Client: The chemical problem here is a site where acidic side chains and a few arginines mingle with nonpolar ones, so a binder has to accommodate both charge and grease. The target is a DUF6894 domain-containing protein from Alphaproteobacteria.

Target sequence: MNRFYFHIVDGQFVRDEEGQEFPGLEEAKAEAIAAARSIMREAIWAGRLPLNEGIQITDGNGTVLMTVPFRDAITIEE

Starting minibinder, 79 residues: MPHYDLDIDAMLEELRDEIAKLSPEEMRELRALAERLRRQIEELNRSGRIYDEARAERIIAFFMFKFKRFLRRAAARRQ

Predicted structure:
């Protein structure tokens, strides 16, 4: 188990100070996708879809392990 | 300077039915999380990082996600 931190990246950095333990990065990525979808659900209700934002996953040293753009957490069907 | 008062108590009130199911220890953990998020709101306001309504909405949504994740994990332990 390692602790991963999920930061909002949207032109200004919003830091996750708690983090969450997961067995590995694959599980942390799934959590970032869930977080992105939850945030977008609320934004859509307010009439917004912030596709240029994302979740940045770091370790406890601040090393960037992955960034999950909001647009990658969903599929837009046209 | 614009100031946005993000209301942690309002967030928790929305979740009261799930919060009522917590053990005393889980309730203490949730209160500690809420207090840390309150302090983060103060820091974000002090640094000018909450500069419009859309930004405030985003932070609220992120914090709501954190509370809901806590409650889901607590509920899973009761199985």

Consultant: Every structure and change in binding we discuss is predicted, not measured. Swapped residues always belong to the binder, and the partners they touch to the target.

Client: Take Q40Y+R58N. Gln40 hydrogen-bonds to the backbone of target Arg15, while Arg58 lies against Ile39 and Pro50 and forms a salt bridge with Glu53.

Consultant: This candidate is predicted to weaken binding greatly. Tyr40 finds no steady partner, and Asn58 trades the salt bridge for hydrogen bonds to target Arg48 and Glu53. Losing the backbone bond may matter, but the two effects cannot be separated.

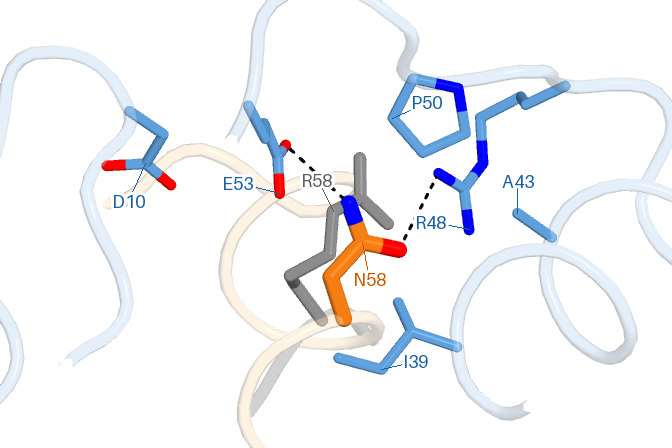
R58N near target Ile39, Arg48 and Glu53, with the old side chain gray, the new one orange and target residues blue. Only one of the repeated predictions is pictured each time, with dashes for its possible hydrogen bonds; the discussion ignores those that don't recur across predictions.

Client: What about R49L+R58L? Arg49, in a binder loop, touches target Gln12, and Arg58 pairs with Glu53.

Consultant: The prediction is essentially unchanged, so the start remains the baseline. Leu49 still meets Gln12, and Leu58 rests against target Glu53 and Phe70. Nonpolar contact may be able to replace that salt bridge.

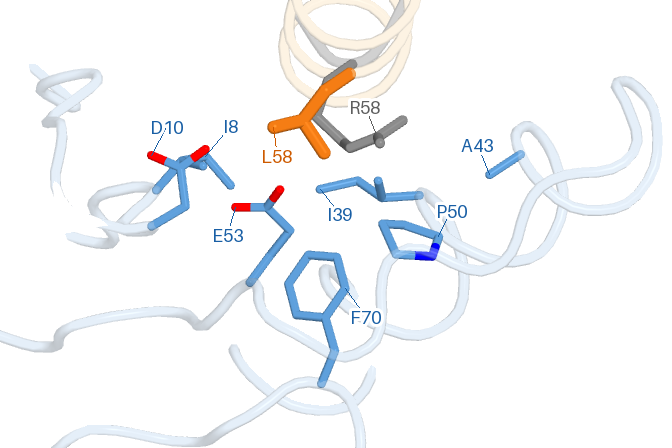
R58L beside target Ile39, Glu53 and Phe70.

Client: R58Y+K66N changes the same arginine along with Lys66, which bridges to target Asp16 and Glu18.

Consultant: The modelled interface deteriorates sharply. Tyr58 fits among target Ile8, Ile39, Pro50 and Phe70, but Asn66 hardly reaches the two acids. Removing a positive charge from that acidic loop is the likelier cost.

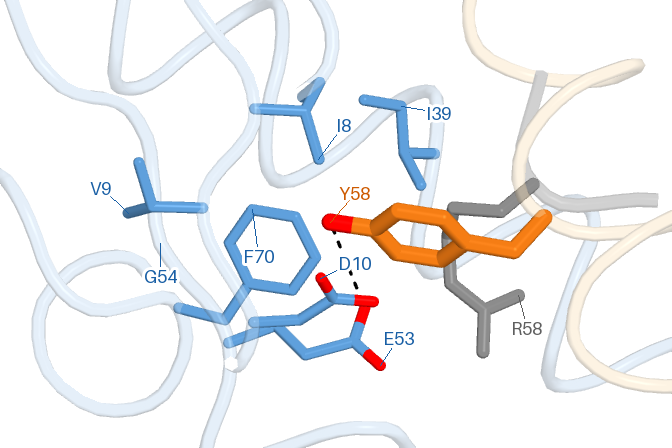
R58Y among target Ile8, Ile39, Glu53 and Phe70.

Client: And E57D+R73D? Glu57 pairs with target Arg48, and Arg73 leans on Gln20.

Consultant: It comes out behind in the prediction. Asp57 keeps the salt bridge, whereas Asp73 only grazes Gln20. I suspect the charge reversal at 73, given how acidic the target is.

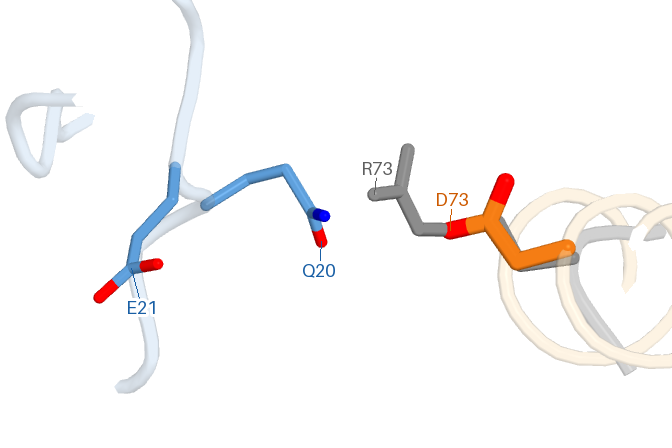
R73D near target Gln20 and Glu21.

Client: In R49K+F62Y, the old Arg49 touches target Gln12, and Phe62, on the binder's third helix, sits against Ile8 and Ile39.

Consultant: This pair is predicted to strengthen binding and becomes the baseline. Tyr62 keeps both isoleucines, adds target Val14 and hydrogen-bonds to the backbone of Phe6. Lys49 makes little contact, so the gain probably comes from a ring that preserves nonpolar packing while its hydroxyl finds a partner.

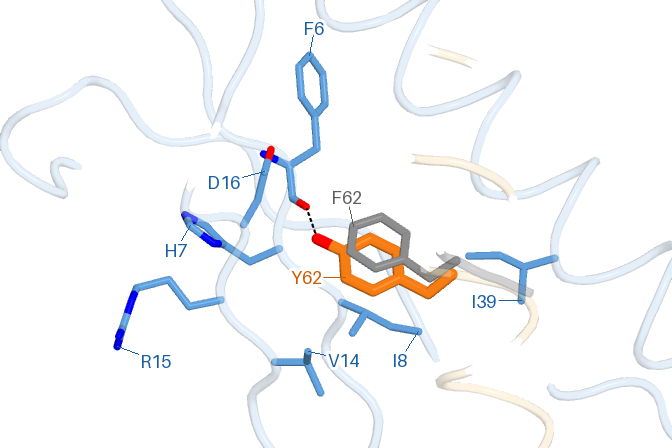
F62Y with target Phe6, Ile8, Val14 and Ile39.

Client: From there, how does R55E+R73K fare? Arg55 forms a salt bridge with target Asp10, and Arg73 touches Gln20.

Consultant: The modelled interface deteriorates. Lys73 holds Gln20 and bonds to the backbone of target Glu21, while Glu55 leaves Asp10 for Gln12. Putting an acid near Asp10 plausibly outweighs the new hydrogen bonds.

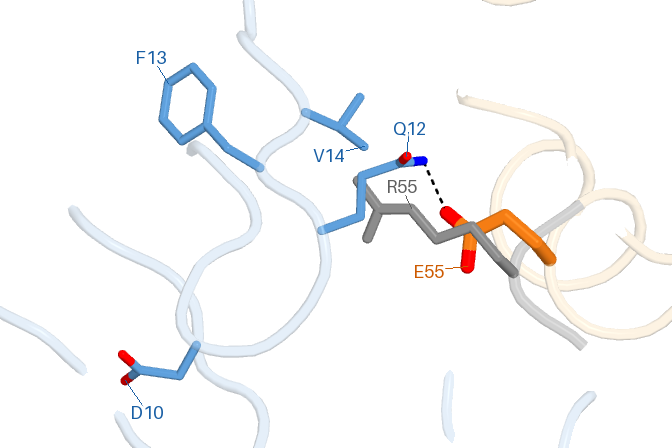
R55E near target Asp10 and Gln12.

Client: A54R+R55T replaces that partner of Asp10 too, plus Ala54, which rests against target Arg48.

Consultant: It comes out about level in the prediction and is not kept. Arg54 still touches Arg48, and Thr55 meets target Gln12. The Asp10 bridge appears dispensable in this combination.

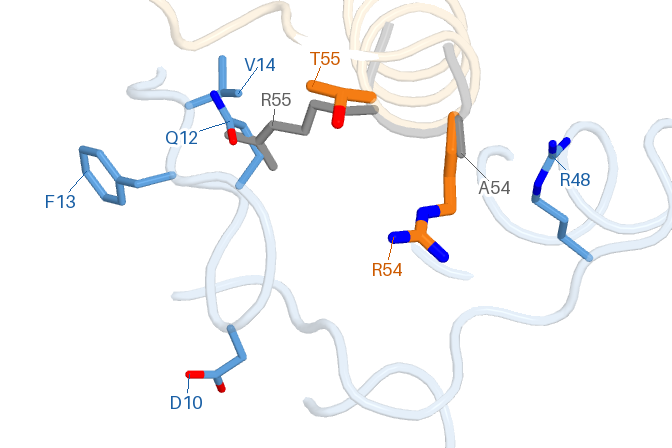
A54R+R55T with target Asp10, Gln12 and Arg48.

Client: Consider L37F+R69I+R73W. Leu37 brushes target Glu18, Arg69 pairs with Asp16 and hydrogen-bonds to Gln20, and Arg73 also touches Gln20.

Consultant: Predicted binding weakens greatly. Phe37 meets Glu18, and Ile69 and Trp73 reach target Phe22, but the bridge from position 69 is gone, as is binder Lys66's bridge to Glu18. Added nonpolar contact seems a poor substitute for charge pairing here.

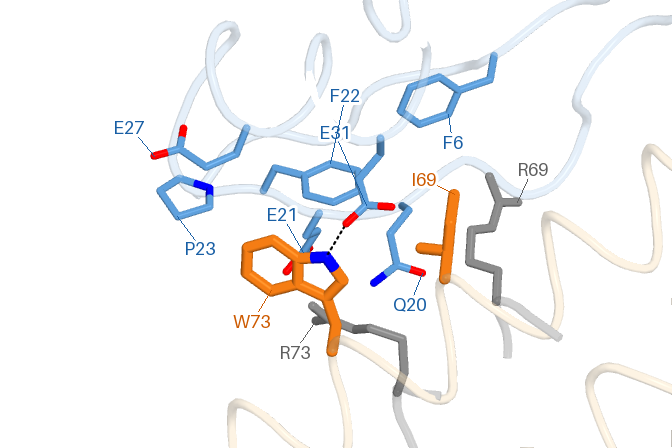
R69I+R73W near target Gln20, Phe22, Pro23 and Glu31.

Client: What of A54W+R72T? Ala54 adjoins target Arg48, and Arg72 bridges to Glu31.

Consultant: That candidate falls behind in the prediction. Trp54 stays against Arg48, but binder Glu57 loses its bridge to that residue, and Thr72 has no stable contact. Either crowding near Arg48 or the missing positive charge could be responsible.

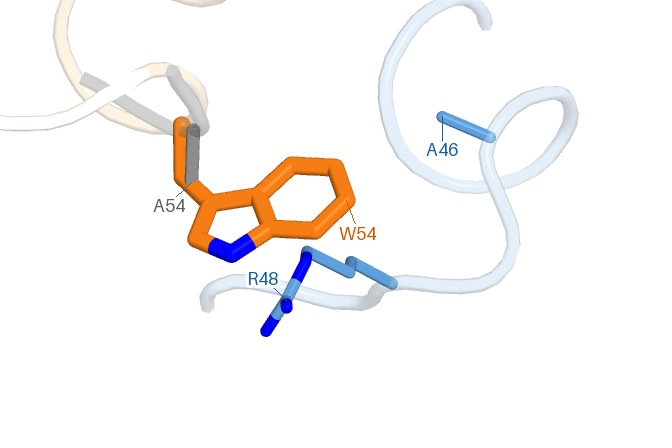
A54W beside target Ala46 and Arg48.

Client: R55V+R58Y+R69D replaces arginines paired with target Asp10, Glu53 and Asp16, respectively.

Consultant: It is predicted to weaken binding severely. The binder cannot be placed reliably, so contacts offer no explanation. On chemistry alone, removing three positive charges and adding an acid should suit this acidic surface poorly.

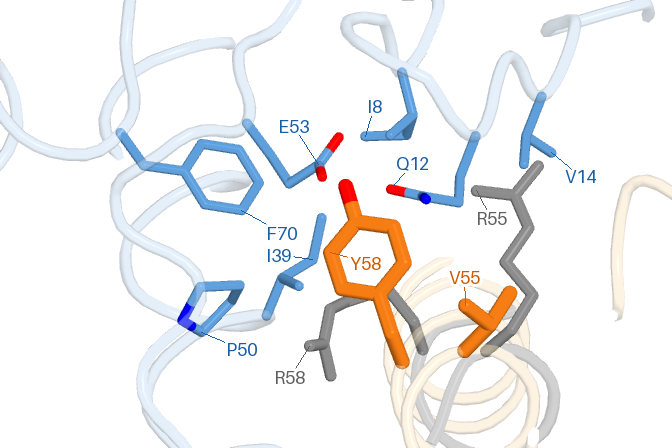
R55V+R58Y with target Gln12, Val14, Ile39 and Glu53.

Client: How about F65N+K68Y? Phe65 lies on Glu31 and Ala35 of the target helix, and Lys68 sits near the similarly charged Arg41.

Consultant: The modelled interface deteriorates. Asn65 keeps Ala35 and hydrogen-bonds to target Ser38, while Tyr68 scarcely meets Arg41. Losing the broad ring at 65 may cost more than easing the repulsion returns.

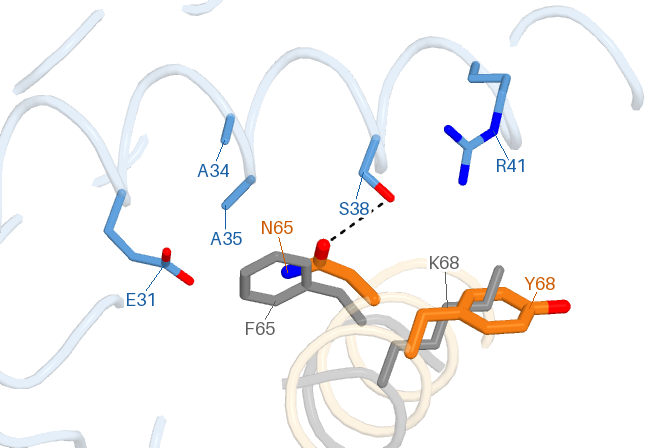
F65N+K68Y along target Glu31, Ala35, Ser38 and Arg41.

Client: Then L33M+E57W, where Leu33, on the second helix, touches target Glu18 and Glu57 pairs with Arg48?

Consultant: The prediction puts it behind the baseline. Met33 makes the same contact as leucine, Trp57 finds no lasting partner, and binder Arg69 loses its bridge to target Asp16. A bulky ring with nothing to cover may be unhelpful, though the cause is unclear.

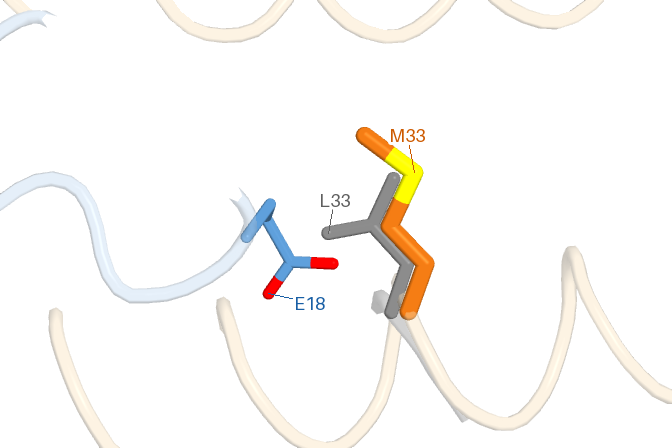
L33M next to target Glu18.

Client: With R58S+F65D, the old Arg58 touches target Ile39, Pro50 and Glu53, and Phe65 covers Glu31 and Ala35.

Consultant: Here the modelled interface deteriorates badly. Ser58 exchanges those contacts for a hydrogen bond to target Arg48, and Asp65 retains only Ala35. An acid replacing a ring near Glu31 is a likely penalty, perhaps compounded by lost packing at 58.

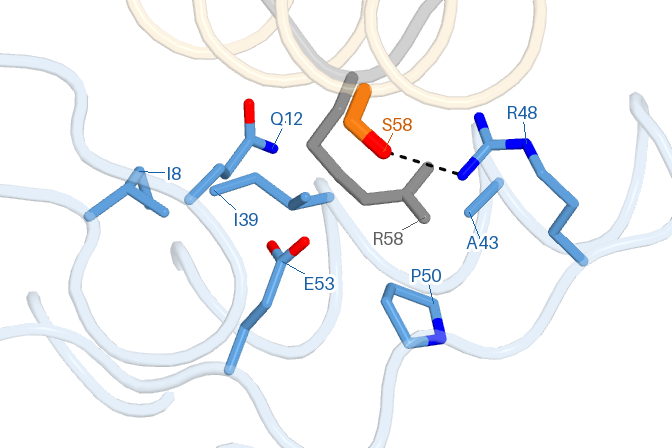
R58S near target Ile39, Arg48, Pro50 and Glu53.

Client: What happens with E57Q+K66E? Glu57 pairs with target Arg48, and Lys66 with Asp16 and Glu18.

Consultant: It comes out far behind in the prediction. The binder shifts, with Glu66 now pairing with Arg48, Gln57 unengaged, and binder Leu33 and Arg36 leaving target Glu18. Repulsion between Glu66 and the acidic loop probably drives the move.

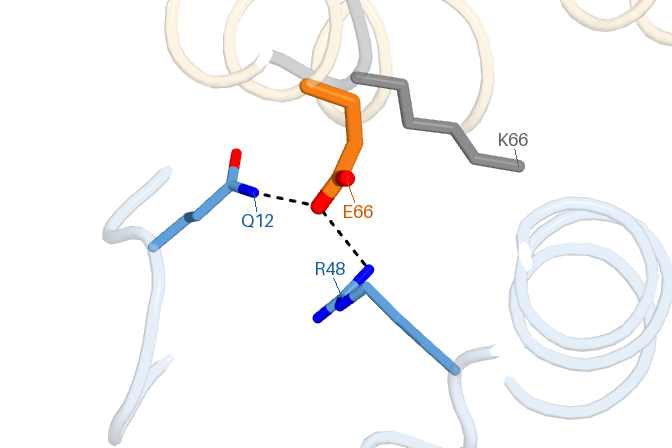
K66E with target Gln12 and Arg48, the old binder overlaid on the new pose.

Client: And A54D+R69V+R73Q? Ala54 touches target Arg48, Arg69 bridges to Asp16, and both binder arginines contact Gln20.

Consultant: These swaps are predicted to weaken binding greatly. Asp54 gains a bridge to Arg48 as binder Glu57 loses its own. Gln73 hydrogen-bonds to Gln20, and Val69 touches it but gives up Asp16. Again, neutral replacements seem unable to make up for the positive charge.

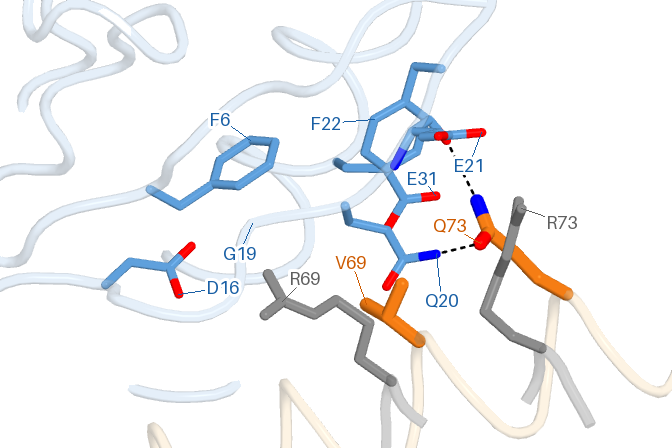
R69V+R73Q near target Asp16, Gln20 and Glu21.

Client: E57D+F65W alters Glu57, the partner of target Arg48, and Phe65, which lies over Glu31 and Ala35.

Consultant: The modelled interface improves, and both swaps join the baseline. Trp65 keeps those helix contacts and extends to target Phe6, while binder Tyr62 adds a hydrogen bond to the backbone of Asp16. Asp57 has no steady contact in this model, so the larger ring is the more probable contributor.

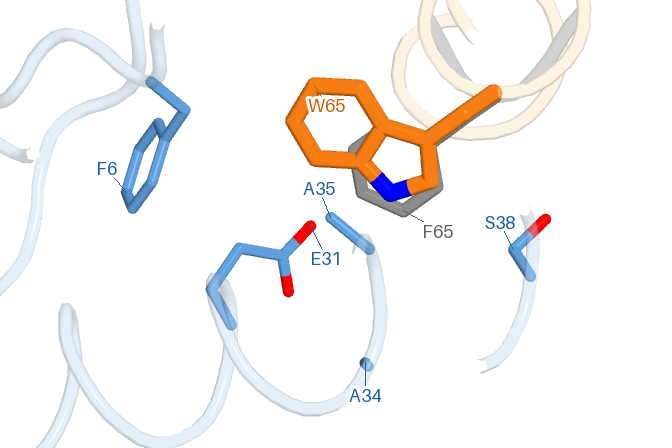
F65W against target Phe6, Glu31 and Ala35.

Client: Take R58P+I59H+R69H. Arg58 now touches target Ile8, Ile39, Pro50 and Glu53, Ile59 grazes Val14, and Arg69 pairs with Asp16.

Consultant: Predicted binding weakens sharply. The binder moves, bringing Pro58 to target Gln12, His59 against Val14 and His69 to Gln20 and Glu31. Proline may distort the third helix, and mostly neutral histidine is a doubtful replacement for arginine.

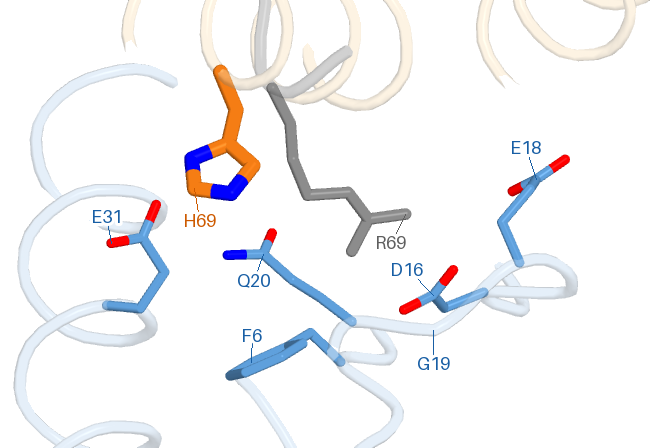
R69H near target Asp16, Gln20 and Glu31.

Client: What about Y51H+R55H+R58V? Tyr51 touches target Gln12, Arg55 pairs with Asp10, and Arg58 with Glu53.

Consultant: Predicted binding holds about steady, and the baseline stays. His51 keeps Gln12, His55 hydrogen-bonds to Asp10, and Val58 touches target Pro50 and Glu53. Binder Ile59 and Phe63 settle onto target Val14, possibly offsetting the lost salt bridges.

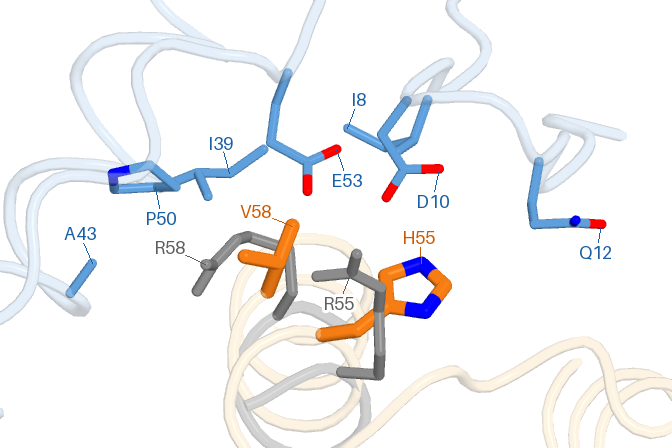
R55H+R58V with target Asp10, Gln12, Pro50 and Glu53.

Client: And R58T+A61Y+M64K? Arg58 bridges to target Glu53, Ala61 touches Ile39 and Glu42, and Met64 has no regular partner.

Consultant: This candidate comes out ahead in the prediction and becomes the baseline. Thr58 touches Glu53, Tyr61 spreads across target Ile39, Glu42 and Ala43, and binder Lys64 and Lys68 both pair with Glu42. Binder Ile59 and Phe63 again meet target Val14. Fuller coverage of the target helix and new charge pairing plausibly help, though no swap is isolated.

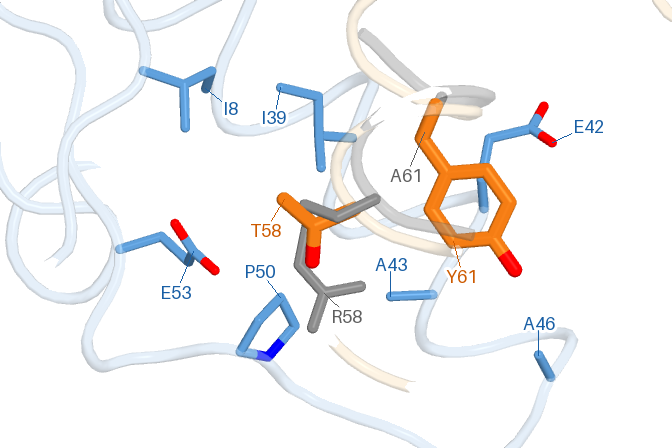
R58T+A61Y near target Ile39, Glu42, Ala43 and Glu53.

Client: Which design is best overall?

Consultant: That one, carrying R49K+E57D+R58T+A61Y+F62Y+M64K+F65W. It is predicted to bind far better than the start, with a confidently modelled interface in which Asp57 does pair with target Arg48.

Final sequence: MPHYDLDIDAMLEELRDEIAKLSPEEMRELRALAERLRRQIEELNRSGKIYDEARADTIIYYFKWKFKRFLRRAAARRQ

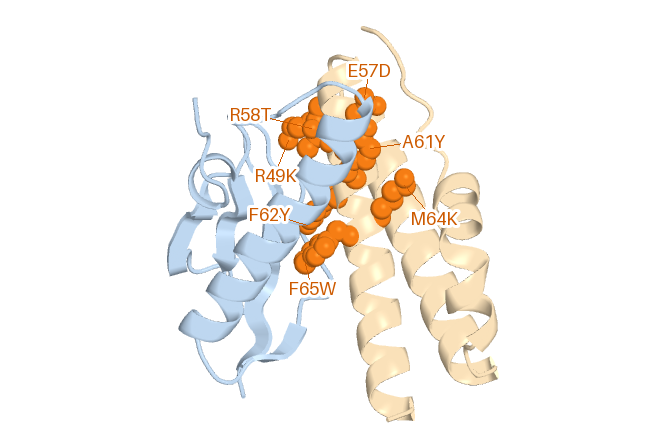
The whole final complex, with the target pale blue, the binder pale orange and side chains that differ from the start as orange spheres.

Client: So what does this target want from a binder?

Consultant: The predictions favor an aromatic core on the binder's third helix: Tyr61 over target Ile39 and Ala43, Tyr62 among Ile8, Val14 and Ile39 with hydrogen bonds to the backbone, and Trp65 reaching Phe6 and Ala35. Around it they favor positive charge, with binder Lys66 and Arg69 at the target's Asp16 and Glu18 loop, Lys64 at Glu42, and Arg72 at Glu31. Binder positions 55 and 58 look more tolerant, with leucine, valine and threonine at 58 all appearing in level or improved candidates.

They argue against acids at binder positions 55, 65, 66, 69 and 73, neutral replacements at 66 or 69, small polar residues at 65, and proline within the helix. Since every candidate combines swaps, these preferences are inferences, but the predicted gains come where aromatic contact grows and the charge pairs with the acidic loop survive.